The surface that this nanobody covered on its target, the Translation machinery-associated protein 16-like from Hydroidolina, was mostly helical, with charged side chains surrounding aromatic and aliphatic ones. Every structure and outcome described here was predicted by computation, and none was measured.

Target sequence: MPKAEKIKKGKSNKEIHPNSRKASQISKSIHKQEKKQKQKEHLNERQKALREKLFWFKCEIEPVKDKYSLIEVSELILKYINRFEKRIDEIEKLNKLNEELGRHGQAHSAEYSALKLVREKETNLINDGCFEAPDITNRVVVKVLRDWSGELKDLPKIKLKCFKKMSGNSEDNILQ

Starting nanobody: EVQLVESGGGLVQAGGSLRLSCVASGIIISLYPMAWYRQPPGNERDWVATINYDRTYYADSVKGRFTVSRDNAKNTLYLQMNSLEPEDTATYYCWDLYNDIWGQGTLVTVSS

Backbone model:
């Protein structure tokens, strides 16, 4: 049987009336506003994530150290990427204990999934892409970061650099 | 909706101890840096302590006397305050740094 549902029923009747044109214009305006709102939300979340990262580095830099070598930056980036490892280990130990006791379900499953996702994403960035971090190999950036209040408005003042592992040398964690 | 509710404030004599709690809802606190601030009467809000994942940081004025911690199972941030001094008198606030959300505060009064 051919598809009889296409016989001009929705197209012909609605496109003739002025109300269907007005309804189409309203629908387009709504979709445009929804697209703008989603873009604004993604930018806000990106700024929040960057702020959290930069604040972590602010807290970790030493009070009197002028700048960091690439090796020292590599160590700090690794510490940052591993910031959830204690919590991941706690959840894994709890889940293993529950399994041994015959209990069903996973403890803290939403939290655990979120932590593992972040770890995987950041590991991929350092291995295959680039990991954005404050350029503390530059003494001006170290001073700006140290003096930063943590406010979002001042975030653009902190110069970033992309760091990645050198190809073919995964054991040494040497960055460039 | 993210909400932070502080509790545990009150009147305590100098040299005493007090434990503040901040119960969070709408977020999982292990995913975010959290902090304690305080506002002395008639003054600006001052940073007290930060817990940034598994690391903690303290203002010089409270170092050695205050300890920030969290209980991830109860989704609760704590501030243990020991050896309290009259200058510790303030309204204490917890802060979710990532979402920029503050609690309503809990008043601590330290009498001589």
């Amino acid at each position: 049987m051919p598809k009889a549902e296409k016989i001009k029923k929705g197209k012909s009747n609605k496109e003739i009336h002025p109300n269907s044109r007005k309804a189409s214009q309203i629908s387009k305006s709504i979709h445009k506003q929804e697209k703008k709102q989603k873009q604004k939300e993604h930018l806000n979340e990106r700024q929040k994530a960057l702020r959290e990262k930069l604040f972590w580095f602010k807290c970790e830099i030493e009070p009197v150290k002028d700048k960091y070598s690439l090796i020292e930056v590599s160590e700090l980036i690794l510490k940052y990427i591993n910031r959830f490892e204690k919590r991941i280990d706690e959840i894994e130990k709890l889940n293993k204990l529950n399994e041994e006791l015959g209990r069903h379900g996973q403890a803290h499953s939403a939290e655990y999934s979120a932590l593992k996702l972040v770890r995987e994403k950041e590991t991929n960035l350092i291995n295959d892409g680039c990991f954005e971090a404050p350029d503390i190999t530059n003494r001006v950036v170290v001073k700006v970061l140290r003096d930063w209040s943590g406010e979002l408005k001042d975030l653009p003042k902190i110069k970033l650099k992309c760091f990645k592992k050198m190809s073919g040398n995964s054991e040494d964690n040497i960055l460039q | 909706e993210v909400q932070l509710v502080e509790s545990g404030g009150g009147l305590v004599q100098a040299g005493g101890s007090l434990r503040l709690s901040c119960v969070a809802s709408g977020i999982i606190i292990s995913l975010y840096p959290m902090a304690w601030y305080r506002q002395p009467p008639g003054n600006e809000r001052d940073w007290v302590a930060t817990i940034n994942y598994d690391r903690t940081y303290y203002a010089d004025s409270v170092k050695g006397r205050f300890t920030v911690s969290r209980d991830n199972a109860k989704n609760t941030l704590y501030l243990q305050m020991n050896s309290l001094e009259p200058e510790d008198t303030a309204t204490y606030y917890c802060w979710d740094l990532y979402n920029d959300i503050w609690g309503q505060g809990t008043l601590v009064t330290v009498s001589s």

Residues are numbered sequentially along each chain, not by an antibody scheme. At the start, the binder's CDR1 lay near target E111 and L115, CDR2 near W56, C59 and E60, and CDR3 along the helix from E45 to F55. Each design was made from, and compared with, the best one so far, called the parent. Edited positions always belong to the binder.

The first design changed S to Q at position 30 in CDR1, where serine rested against target R87 and hydrogen-bonded to E111. It ranked far lower, and the binder could not be placed reliably. Glutamine can also donate a hydrogen bond, but it may have been too long for this spot.

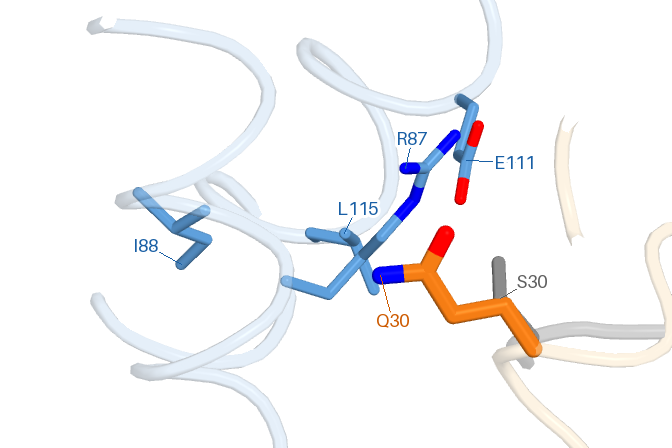
S to Q at position 30, overlaid on the parent's pose near R87 and E111, with the old side chain gray, the new one orange and target residues blue. Only one of the repeated predictions is pictured each time, with dashes for its possible hydrogen bonds; the text goes by what most predictions agree on, which may be fewer bonds.

Nearby, I to D at position 28 replaced a side chain that leaned on target E111. The calculation disfavored it. The aspartate found no lasting partner and the binder shifted, reaching target S149 and G150 while losing the contacts of its S30 and L31. Repulsion between the aspartate and E111 was a plausible cause.

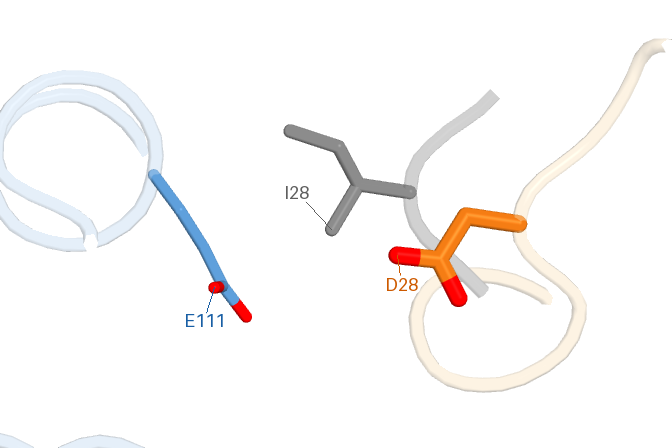
I to D at position 28, with target E111.

L to V at position 31 shortened the residue touching target L115. This design was expected to be a much weaker binder, and its placement was uncertain. Valine is shorter and branches close to the backbone, so it probably could not reach the hydrophobic surface as well.

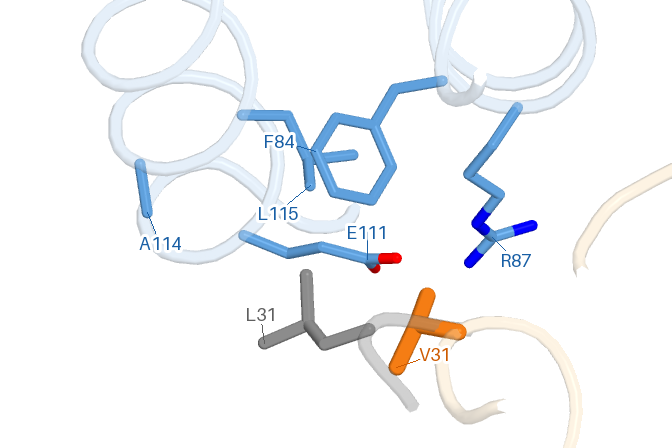
L to V at position 31, with target F84, A114 and L115.

In CDR2, Y to R at position 57 removed a tyrosine that lay against target C59 and hydrogen-bonded to E60. The design ranked far below the parent, with no dependable binding pose. Arginine might have paired with E60, but a flexible, charged chain was probably a poor substitute for a ring over C59.

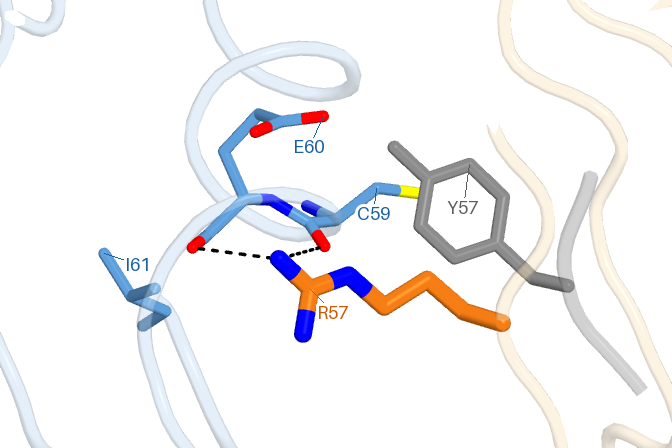
Y to R at position 57, with target C59, E60 and I61.

The next design combined L to W at position 31 with Y to F at position 98. The leucine touched target L115, while the CDR3 tyrosine hydrogen-bonded to E45 and lay along K48, A49 and E52. The pair was strongly disfavored, and no convincing complex emerged. Tryptophan may have been too bulky, and phenylalanine lacks the hydroxyl for E45, but their effects could not be separated.

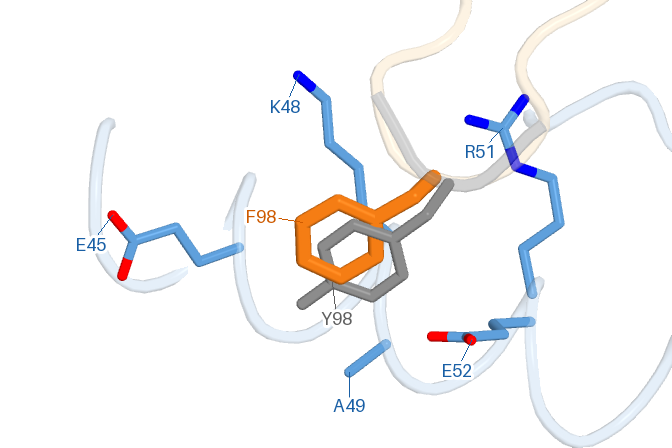
Y to F at position 98, with target E45, K48, A49, R51 and E52.

T to L at position 50 came with Y to K at position 57, replacing a threonine that grazed target F55 and the tyrosine at C59 and E60. A much weaker binder was expected, again with an unresolved pose. The result echoed arginine at position 57, although the leucine may also have contributed.

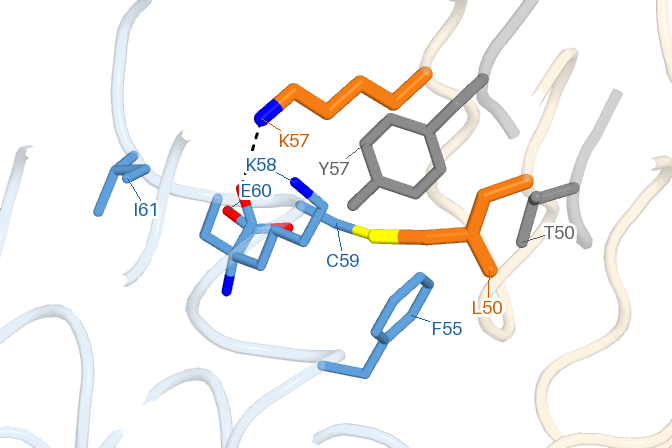
Y to K at position 57 and T to L at position 50, with target F55, C59 and E60.

Y to F at position 57 removed only the hydroxyl from the tyrosine contacting target C59 and E60. This design ranked higher and became the parent. Phenylalanine stayed against C59 without the hydrogen bond to E60. Together with the charged substitutions, this suggested that the position's value lay in its nonpolar ring.

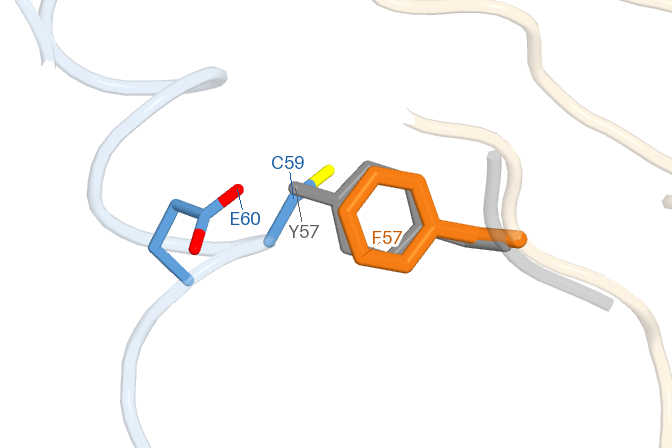
Y to F at position 57, with target C59 and E60.

L to M at position 31 was paired with L to F at position 97. The first leucine touched target L115, and the second touched F55 while its backbone hydrogen-bonded to R51. The calculation favored the pair, and both edits were carried forward. Methionine reached F84 and A114 as well as L115. Phenylalanine kept the old contacts and also lay against R51, and binder Y53 gained a hydrogen bond to R83. Fuller hydrophobic packing was the likely benefit, though neither edit could be credited alone.

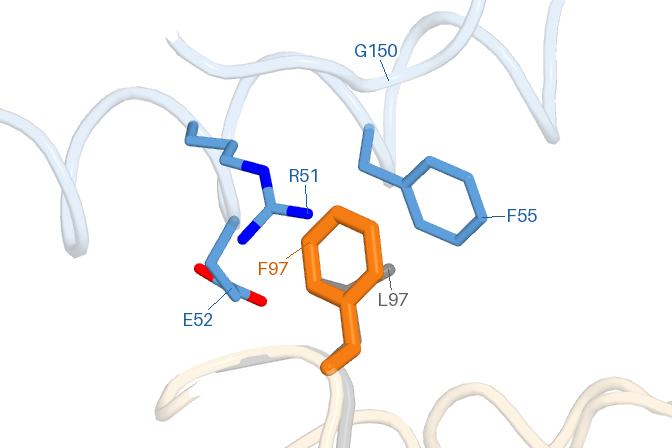
L to F at position 97, with target R51, E52, F55 and G150.

R to G at position 55 was tried with Y to N at position 98. The arginine formed a salt bridge with target E60 but sat near the like-charged K79, and the tyrosine spanned E45 to E52. The result ranked far lower. Glycine made no stable contact, asparagine only brushed K48 and R51, and binder N99 lost its hydrogen bond to K48. Either vacancy could have been responsible.

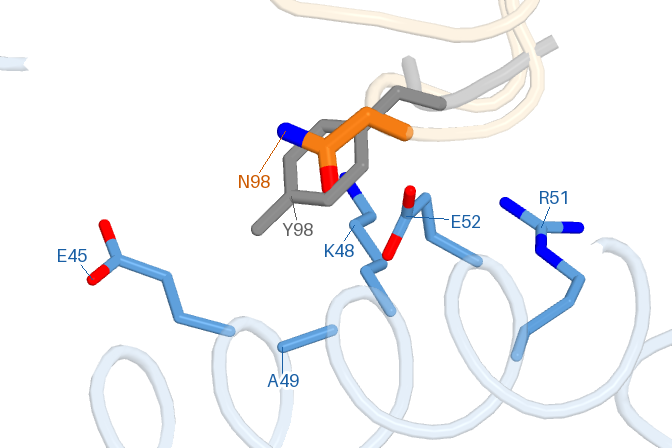
Y to N at position 98, with target E45, K48, A49, R51 and E52.

On its own, R to S at position 55 replaced that same arginine between target E60 and K79. The ranking was essentially unchanged, so the parent stayed. Serine hydrogen-bonded to E60, suggesting that a salt bridge was not essential. Relief from repulsion by K79 may have offset its loss.

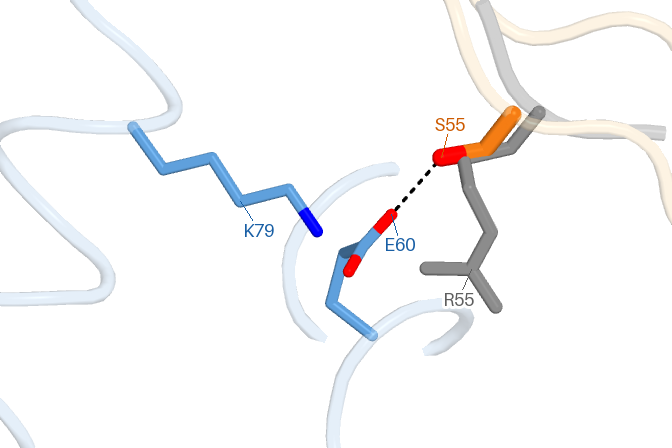
R to S at position 55, with target E60 and K79.

M to Y at position 31 and F to D at position 97 replaced the residues covering target F84, A114 and L115 on one side and R51 and F55 on the other. The calculation strongly disfavored this design and could not settle on a pose. Tyrosine may have crowded its site, while aspartate offered F55 no hydrophobic surface, whatever its attraction to R51.

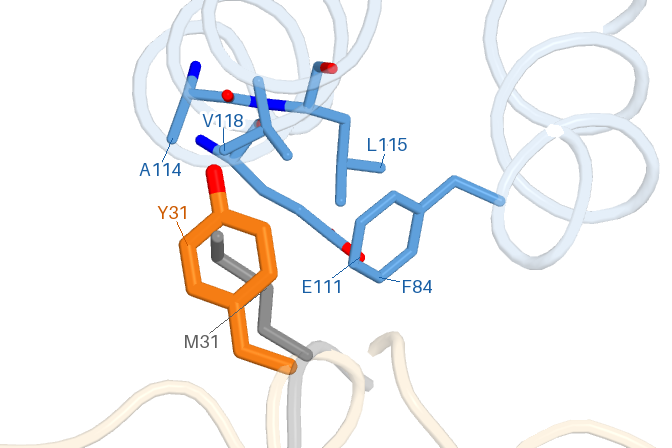
M to Y at position 31, overlaid on the parent's pose near target F84, A114 and L115.

D to Y at position 54, where aspartate skimmed target K86, accompanied Y to N at position 98, the site facing E45, K48, A49 and E52. Predicted binding was much weaker. The new tyrosine met K79 and binder D100 formed a salt bridge with R51, but the asparagine only grazed K48. Those gains apparently could not replace the ring at position 98, though the edit at 54 might itself have been harmful.

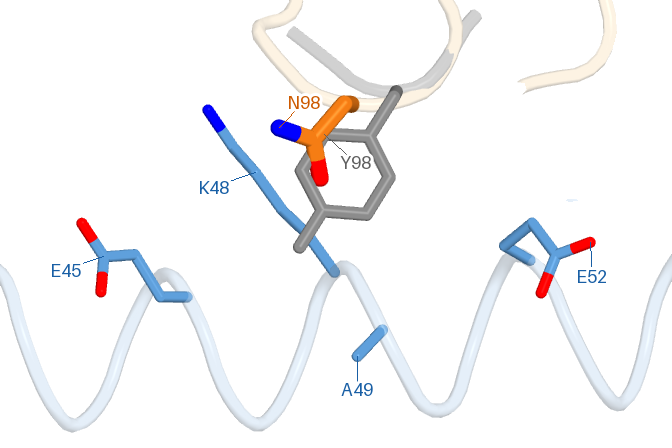
Y to N at position 98, with target E45, K48, A49 and E52.

Y to Q at position 98 and N to A at position 99 altered the tyrosine bonded to target E45 and the asparagine bonded to K48. This design also ranked far lower. Glutamine made only glancing contact with E45 and K48, and alanine only with K48. Losing both hydrogen bonds and the ring's broad contact probably loosened CDR3.

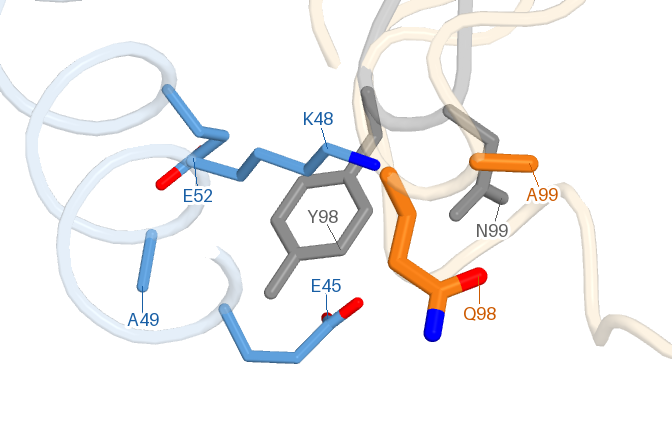
Y to Q at position 98 and N to A at position 99, with target E45, K48, A49 and E52.

T to M at position 50 and R to H at position 55 changed residues touching target F55 and E60, respectively. The design ranked about level with the parent and was not kept. Methionine contacted F55 and the target's M1, while histidine hydrogen-bonded to E60 and rested against K79. As with serine, another hydrogen-bond donor seemed adequate at position 55.

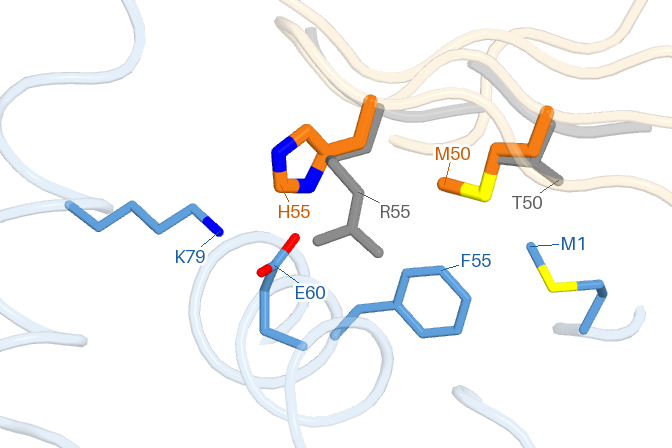
R to H at position 55 and T to M at position 50, with target M1, F55, E60 and K79.

F to W at position 97, beside target R51 and F55, was combined with Y to T at position 98, beside E45, K48, A49 and E52. The pair was heavily disfavored. Tryptophan preserved the old contacts and added G150, whereas threonine made only a backbone hydrogen bond to R51. The missing tyrosine was the likelier cause, although it was not isolated.

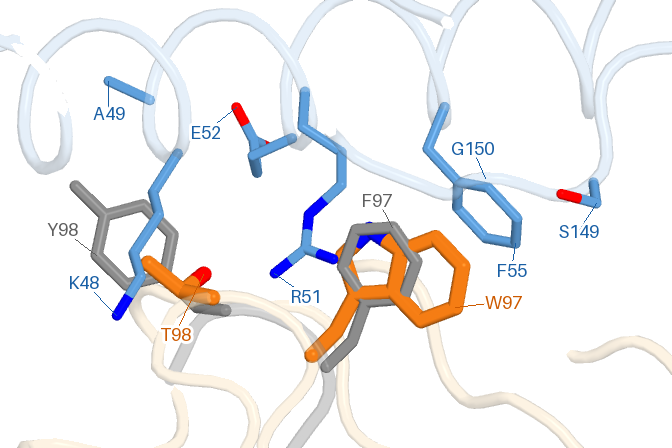
F to W at position 97 and Y to T at position 98, with target K48, R51, E52, F55 and G150.

F to S at position 97 took away the ring lying against target R51 and F55. This design was expected to be a weaker binder. Serine retained the backbone hydrogen bond to R51 but lost the packing, which suggested that the hydrophobic side chain made its own contribution.

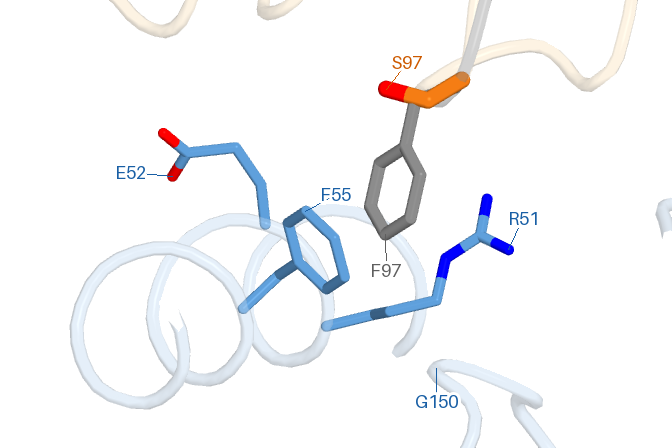
F to S at position 97, with target R51, E52, F55 and G150.

N to W at position 52 enlarged a residue in light contact with target F55, W56 and C59. It ranked far lower, and the binder's position became uncertain. Although those neighbors were hydrophobic, there was probably too little room for tryptophan.

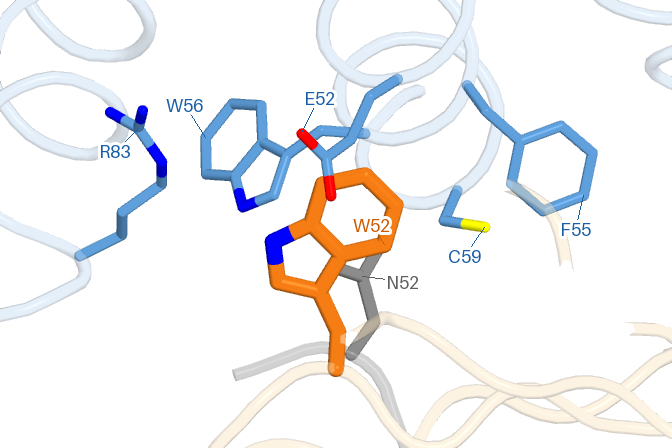
N to W at position 52, with target F55, W56 and C59.

P to T at position 33 was paired with R to K at position 55. The proline touched target E52 and F55, and the arginine bridged to E60 near K79. The calculation favored this design, which became the parent. Threonine stayed against F55 and hydrogen-bonded to E52 through both backbone and side chain, which proline cannot do. Lysine kept the salt bridge without the close approach to K79. Either change could have helped.

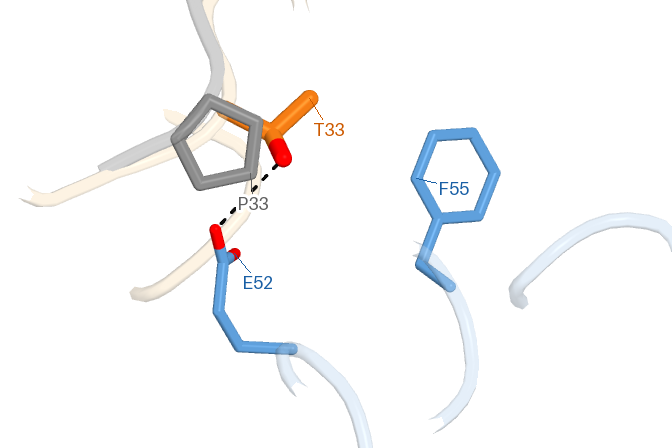
P to T at position 33, with target E52 and F55.

That design was the best overall, ranking far above the start with a confidently predicted interface. It carried M31, T33, K55, F57 and F97.

Final nanobody: EVQLVESGGGLVQAGGSLRLSCVASGIIISMYTMAWYRQPPGNERDWVATINYDKTFYADSVKGRFTVSRDNAKNTLYLQMNSLEPEDTATYYCWDFYNDIWGQGTLVTVSS

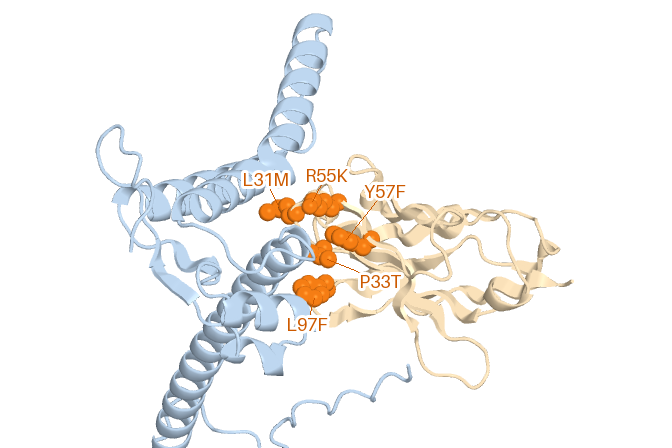
The whole final complex, with the target pale blue, the binder pale orange and side chains that differ from the start as orange spheres.

For this target, the predictions favored hydrophobic side chains fitted to their sites: a flexible methionine at binder position 31 against target F84, A114 and L115, phenylalanine at 57 over C59, and phenylalanine at 97 against R51 and F55. They also favored keeping tyrosine at 98 along the helix bearing E45 and K48. Every design lacking it ranked far lower, although each carried a second edit. Binder Y53, never varied, contacted E52, W56, R83 and F84.

The target's glutamates were best met by hydrogen-bond donors: a small serine at 30 for E111, threonine at 33 for E52, and lysine at 55 for E60, where other polar residues were tolerated. The predictions argued against a negative charge at 28, a positive charge at 57, larger residues at 30 or 52, and small side chains at 31 or 97. Large aromatics at 31 also looked unpromising, though they appeared only alongside other edits.